Recognition of a Clostridium LuxR-family protein by a nanobody

The surface covered by this nanobody took in helices, strands and loops of a LuxR-family bacterial regulatory protein from Clostridium, and mixed hydrophobic patches with charged side chains and exposed backbone. All structures and binding outcomes here were computed, and none was tested by experiment.

Target sequence: MKENKELFWDATIEDVKRGFTEDEDSYKCIICEEDFTKGRIYEIDNMLFDAKKATEIHIGKKHGSTLEYLLNMNTSFTGLTEVQRELLLLISSGLSDKDIAKKLGVANSTIRNHRYKLREKEKQARMFLAIMELLSNGTNK

Starting nanobody: EVQLVESGGGVVQPGGSLRLSCVASRIDYVLPLVAWYRQTPGNQRDWLATIFGSGLTIYADSVKGRFTVSRDNAKNTVYLQMNSLRPEDTALYYCRDVLGDYWGQGTLVTVSS

The two are predicted to dock like this:
Amino acid sequence: MKENKELFWDATIEDVKRGFTEDEDSYKCIICEEDFTKGRIYEIDNMLFDAKKATEIHIGKKHGSTLEYLLNMNTSFTGLTEVQRELLLLISSGLSDKDIAKKLGVANSTIRNHRYKLREKEKQARMFLAIMELLSNGTNK
Amino acid sequence: EVQLVESGGGVVQPGGSLRLSCVASRIDYVLPLVAWYRQTPGNQRDWLATIFGSGLTIYADSVKGRFTVSRDNAKNTVYLQMNSLRPEDTALYYCRDVLGDYWGQGTLVTVSS
Repeated sequence: MKENKELFWDATIEDVKRGFTEDEDSYKCIICEEDFTKGRIYEIDNMLFDAKKATEIHIGKKHGSTLEYLLNMNTSFTGLTEVQRELLLLISSGLSDKDIAKKLGVANSTIRNHRYKLREKEKQARMFLAIMELLSNGTNK
Repeated sequence: EVQLVESGGGVVQPGGSLRLSCVASRIDYVLPLVAWYRQTPGNQRDWLATIFGSGLTIYADSVKGRFTVSRDNAKNTVYLQMNSLRPEDTALYYCRDVLGDYWGQGTLVTVSS
């Protein structure tokens, strides 16, 4: 499946999380670019849905989850190491740290250290976003 | 809001098989990431298996080779096929929507001779 890099670069964090963007007339799946026209009624599994709900159902049925999609993206886009990607996948599966450590053949402290590093990455990302938002608030077009 | 519903539990002889089902209470809620757990009285819930939206599966060592998790996206249903059942598999079995943190009420499986 070919990634749509333009749509991802222009999307807000909320659009990336939910898996679709919205404009005046439509919703668009960020993964495959399928359009859902506002005001149109969609029939899915013999039930009728508005465009927004149809978009949500499409993403779940066609693509699984956006979390899974993001974790499988090229790591150059996410900034994750392969180890971090594997760990996040296992965490998302509902395993405890004890079970993750057992499955990977590592000490519990190793898992705790990786979680610490992931938390630090998240904090740094938030600070960077805040900086960039403050800089962009000073530009009007 | 969203509730998960397990079904398919029952009484079975050692060596027997059962197939459990997990569905969401709302037809418009697509199950994204489902894990199966079981619980015996006085103990915490034990993780058994997880299936991702893509169909990728992972299993606890205790059930690998005997249990298979699968999904039917057309029916919006997740299944747990349990084979070669043993008395120690007797438990209340739960499905969980991991991302939304929704749980079912559980379905009882009893394995006895």

Numbering is sequential along each chain, with no antibody scheme applied. Initially, the binder's CDR1 lay against target M47, F49, K53 and I57, and its CDR2 against target E68, L89 and S93. CDR3 and the framework met target L67 and the stretch from S93 to L95. Each mutant was made from, and compared with, the current lead, at first the starting design.

1. The F52Q, V98L mutant was predicted to bind less well, and could not be placed reliably on the target. In the lead, binder F52 (CDR2) rested against target E68, L89 and S93, and binder V98 (CDR3) against S93. Replacing the ring with a polar amide may have cost packing, though leucine could also have contributed.

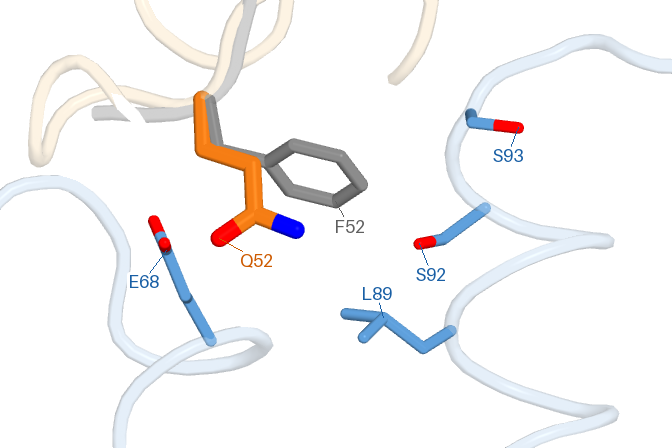
F52Q laid onto the lead's pose near target E68, L89, S92 and S93, with the old side chain gray, the new one orange and target residues blue. Dashes in these pictures mark polar contacts in a single prediction; the text follows the consensus of the predictions, so the two can differ.

2. For the R26T, S54Y mutant, predicted binding weakened, and its position became uncertain. Threonine removed a CDR1 positive charge near target K53, in principle a relief, while tyrosine replaced a small CDR2 serine hydrogen-bonded to target E68. The two effects could not be separated.

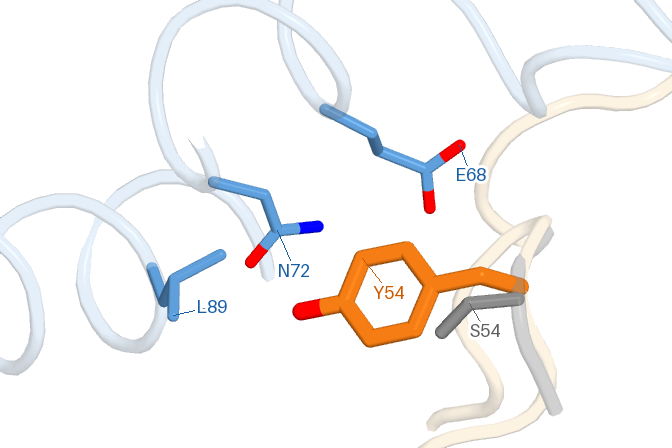
S54Y beside target E68, N72 and L89.

3. F52W with R96Y was flagged as a possible affinity loss. Tryptophan enlarged the ring facing target L89, and tyrosine replaced a CDR3 arginine that only grazed target G94. With no dependable model of the complex, the cause remained open.

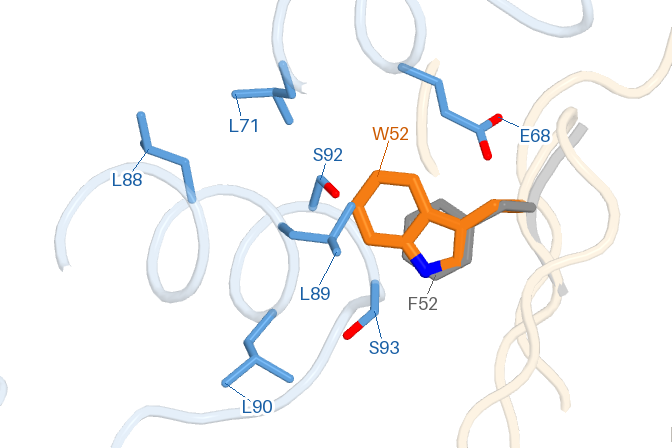
F52W laid onto the lead's pose among target E68, L89, S92 and S93.

4. By the model's reckoning, the F52I, R96L mutant was a weaker binder than the current lead, and its binding mode was unresolved. Isoleucine may have covered target L89 and S93 less well than a flat ring, but the binder also lost its charge at 96.

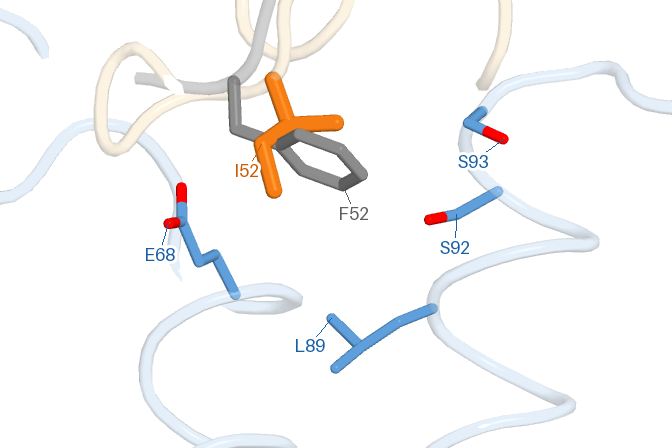
F52I with target E68, L89, S92 and S93.

5. The Y59F, V98T mutant was scored as beneficial for predicted binding. Threonine, shaped much like valine, kept the contact with target S93 and added a hydrogen bond to the backbone of S92. In CDR2, binder position 59 went from brushing target K103 to bonding with it through the backbone, and framework N73 gained a backbone hydrogen bond to target K61. Both edits were carried forward, their individual shares unknown.

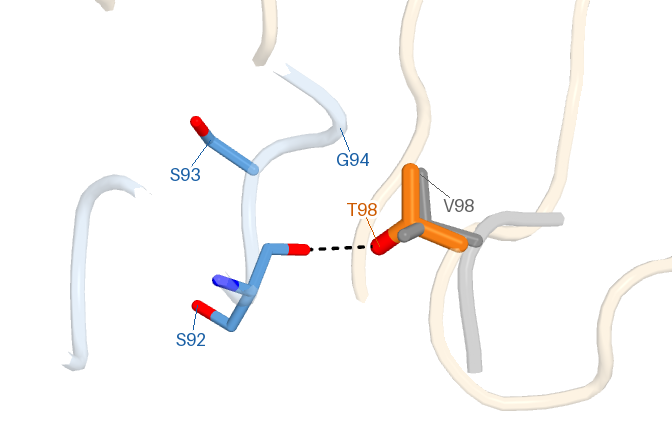
V98T beside target S92, S93 and G94.

6. With G53R and S54N, the expected strength of binding fell. The CDR2 arginine kept glycine's backbone bond to target E68, lay along K61 and G64, and bonded to the backbone of G60 and K61. Asparagine, however, lost serine's bonds to target E68, and binder N73 lost its bond to K61. The new contacts apparently did not repay these losses.

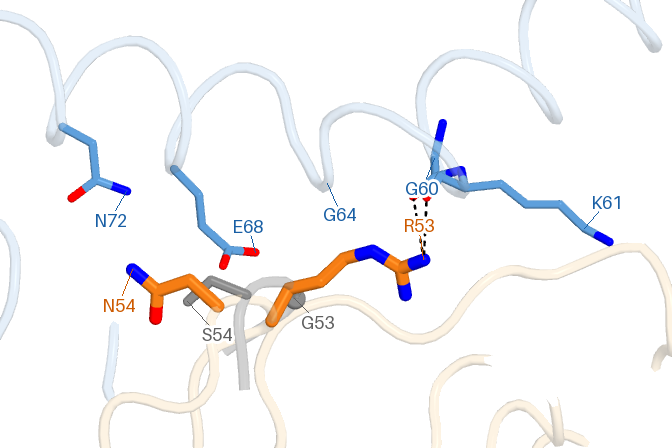
G53R and S54N with target G60, K61, G64, E68 and N72.

7. L33I was flagged as a large predicted affinity gain. Leucine at this CDR1 position had touched target S92; isoleucine touched both S92 and E68, although binder S54 gave up its side-chain bond to E68. Branching nearer the backbone probably fitted the space between these helical residues better. This mutant became the current lead.

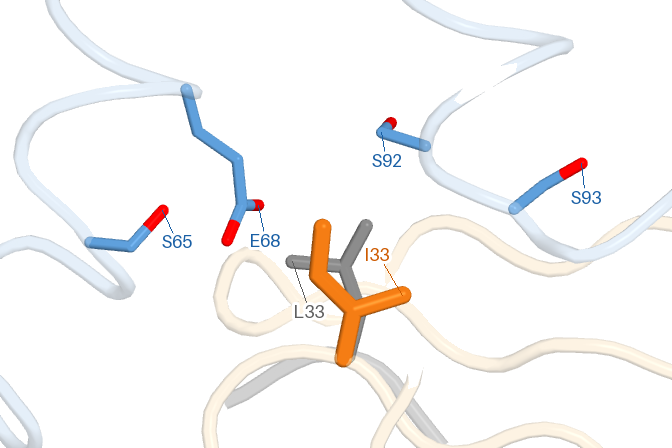
L33I among target S65, E68, S92 and S93.

8. The model rated the T50N, T98W mutant far weaker than the current lead and found no convincing placement for it. Binder T50 (CDR2) and T98 had bonded to the target backbone at S93 and S92, respectively, and both lay against S93. Larger side chains plausibly disturbed this close fit.

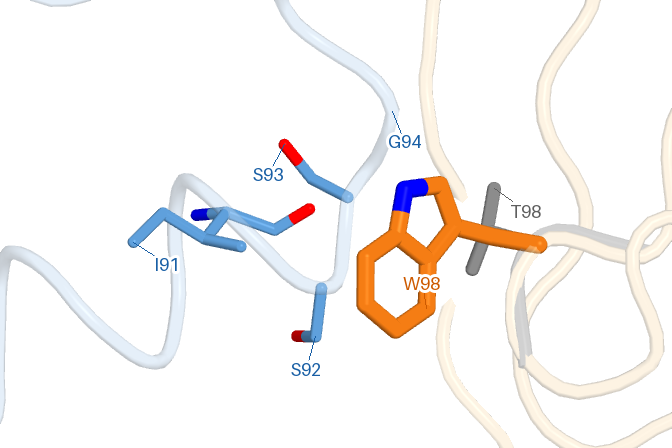
T98W laid onto the lead's pose near target I91, S92, S93 and G94.

9. D28N with F52L was computed to be detrimental. In CDR1, neutral asparagine gave up aspartate's salt bridge to target K53 and its contact with F49. Leucine still met target E68 but no longer reached L89 or S93. Binder S54 regained its side-chain bond to E68, while binder V30, I33 and N73 lost contacts. Either edit could have explained the decline.

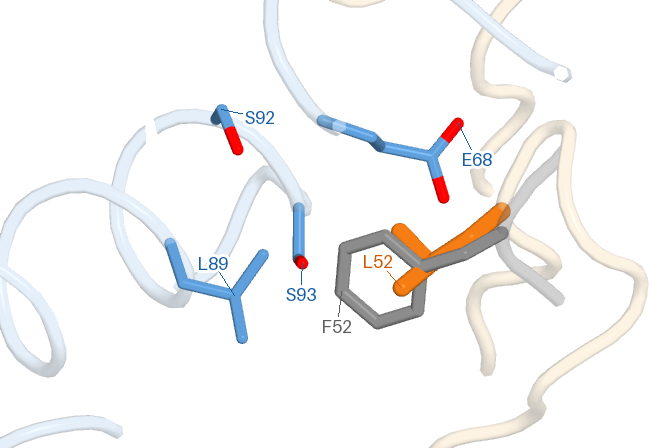
F52L facing target E68, L89, S92 and S93.

10. For the D28S, I33L mutant, predicted binding dropped sharply. Serine formed no salt bridge with target K53, and leucine withdrew from target E68, undoing the edit of mutant 7. Binder I27 and V30 also slipped off target M47 and I57, suggesting a looser hold along CDR1.

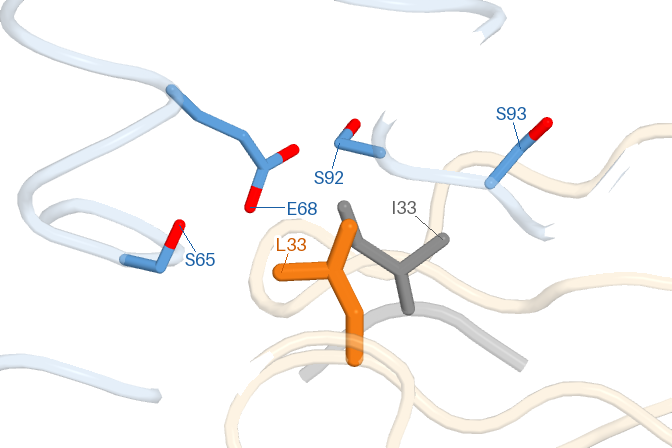
I33L with target S65, E68, S92 and S93.

11. G53N with L99K raised a flag for a large predicted affinity loss, and no trustworthy complex emerged. Asparagine added a side chain where the binder backbone approached target E68, and lysine put a charge where CDR3 had touched hydrophobic target L67. Either could have been unfavorable.

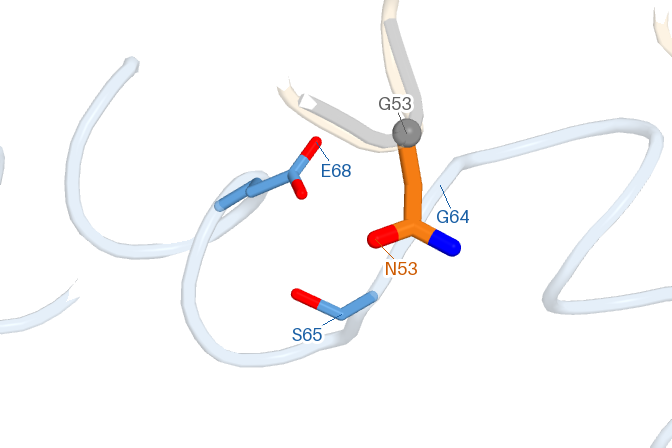
G53N near target G64, S65 and E68.

12. As modelled, the G53I, L99F mutant was a much weaker binder, also without a settled position. Phenylalanine preserved hydrophobic character opposite target L67, but both edits added bulk. Isoleucine may have constrained the CDR2 backbone that bonded to target E68.

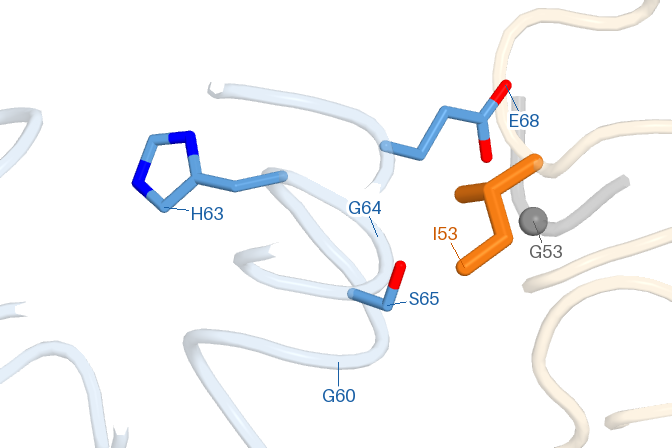
G53I among target G60, H63, G64, S65 and E68.

13. The R26P, S54E mutant was scored as harmful to predicted binding. Proline removed the positive charge near target K53 and made no lasting contact. Glutamate kept the backbone bond to target E68 but brought two negative charges together, a likely penalty. Binder V30 and N73 lost their hold on target K61, while binder A74 picked up target D45.

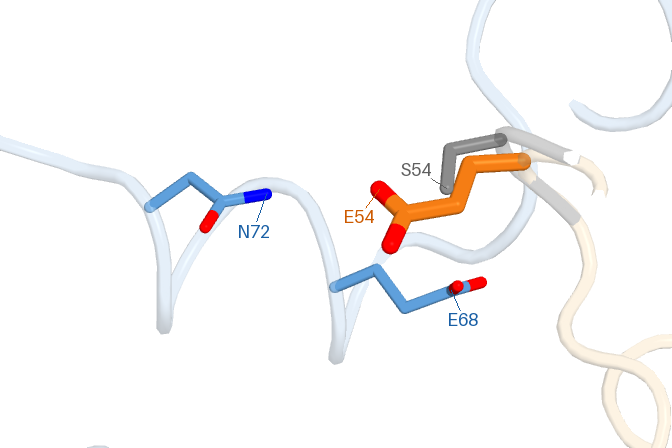
S54E beside target E68 and N72.

14. For F52W alone, predicted binding stayed about the same, and the lead kept phenylalanine. Tryptophan preserved the contacts with target E68, L89 and S93 and added a hydrogen bond to S92, without evident benefit. This tolerance cast suspicion on R96Y in mutant 3, although the lead had since changed.

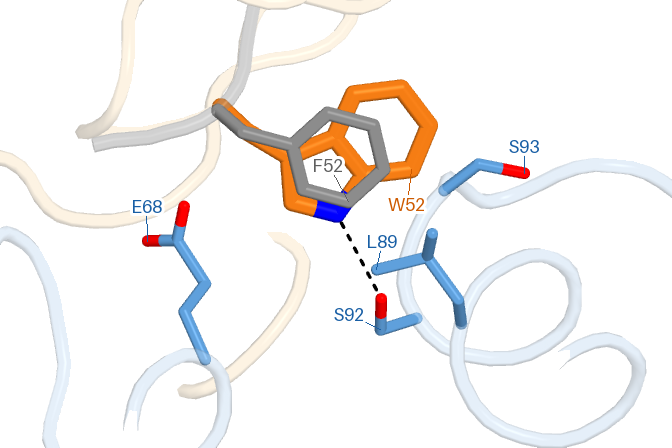
F52W with target E68, L89, S92 and S93.

15. F52N with G53K was flagged for a steep fall in expected affinity, and its placement was unreliable. Asparagine removed the ring covering target L89, while lysine replaced the neighboring glycine that bonded to target E68. Lost packing and an altered CDR2 backbone were both plausible causes.

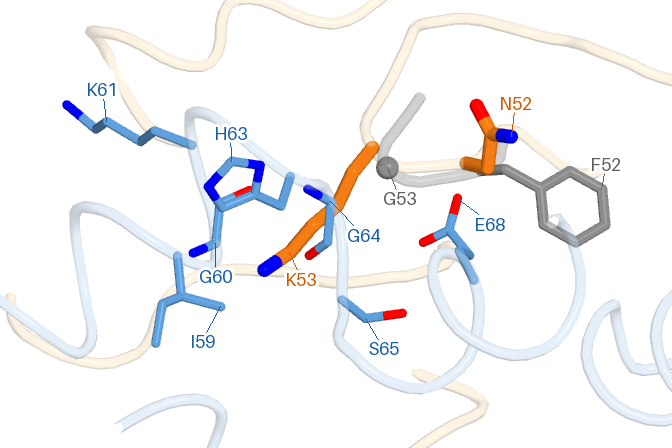
F52N and G53K laid onto the lead's pose near target G60, K61, G64, S65 and E68.

16. By the model's estimate, the S54T, G100N mutant was a stronger binder than the current lead. Serine had held target E68 by a backbone bond alone; threonine added a side-chain bond and nestled against it. Binder position 100 in CDR3 made no persistent contact before or after, and binder L99 left target L67. The contacts pointed to threonine, but neither edit was tried alone. Both were carried forward.

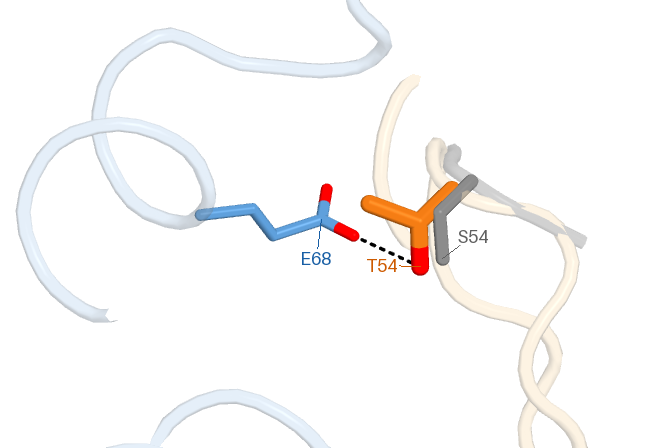
S54T beside target E68.

17. The R96Y, T98H mutant was computed to be strongly detrimental. Histidine bonded to the target backbone at G94 as well as S92, and binder D61 gained a salt bridge to target K102. However, tyrosine at 96 stayed clear of the target, and framework Y37 lost its bond to the G94 backbone. The contacts did not readily explain so large a loss.

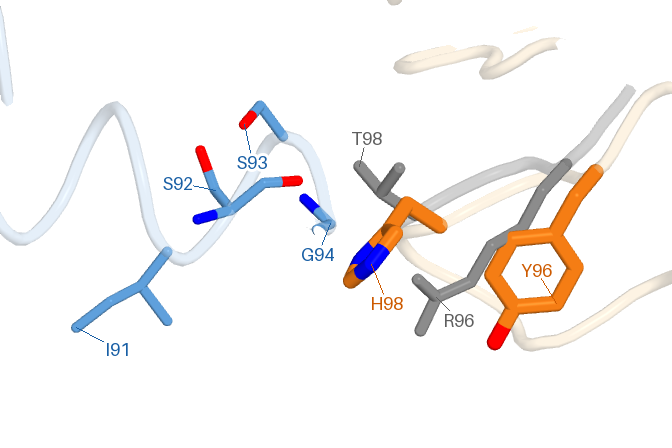
T98H and R96Y near target I91, S92, S93 and G94.

18. With I33K and G53F, predicted binding shrank greatly, and no credible arrangement was found. Lysine replaced the compact isoleucine between target E68 and S92, and phenylalanine put a ring in place of the CDR2 glycine. Any attraction between lysine and target E68 apparently failed to compensate.

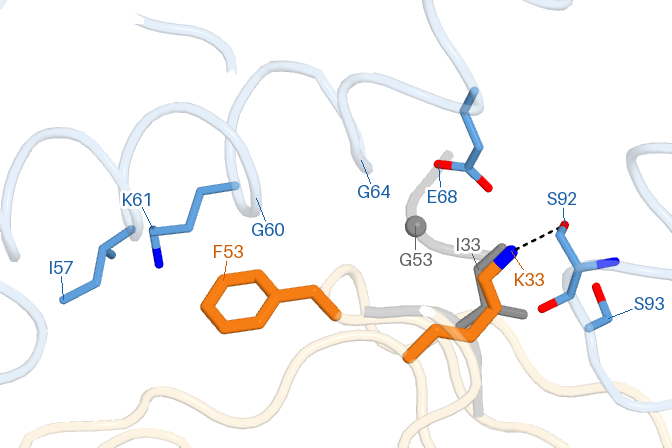
I33K and G53F with target I57, G60, K61, G64, E68, S92 and S93.

The best design was mutant 16, carrying L33I, S54T, Y59F, V98T and G100N. Its interface was modelled with confidence, and it was predicted to bind far better than the starting nanobody.

Final sequence: EVQLVESGGGVVQPGGSLRLSCVASRIDYVLPIVAWYRQTPGNQRDWLATIFGTGLTIFADSVKGRFTVSRDNAKNTVYLQMNSLRPEDTALYYCRDTLNDYWGQGTLVTVSS

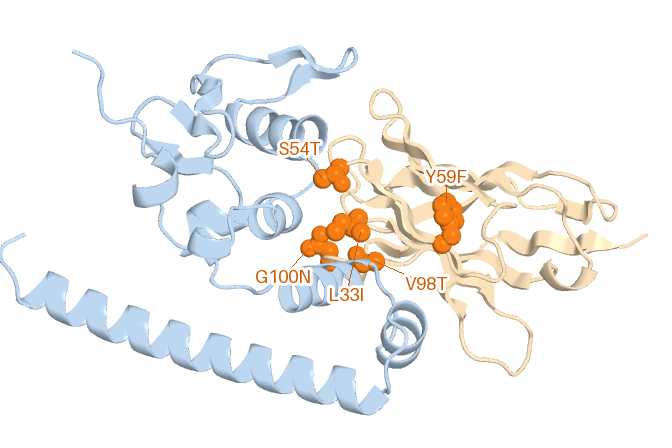
The final complex, with the target pale blue, the binder pale orange and side chains that differ from the start shown as orange spheres.

On this target, the predictions favored compact side chains fitted around E68 and the backbone from S92 to G94. Binder position 33 preferred isoleucine, the only gain traced to a single edit. Threonines at binder 50, 54 and 98 combined close packing with hydrogen bonds, and binder 52 suited an aromatic ring, phenylalanine or tryptophan, over target L89 and S93. Binder D28 supplied a negative charge for target K53, and Y37 bonded to the target G94 backbone. Binder I27, V30 and W47, never varied, covered target M47, I57 and L95.

The predictions disfavored replacing binder G53 or R96, removing the charge at 28 or the ring at 52, enlarging 98, and placing an acid at 54 beside target E68. These warnings all came from paired edits and were therefore less certain. Extra hydrogen bonds alone did not ensure better predicted binding, particularly when existing ones were lost.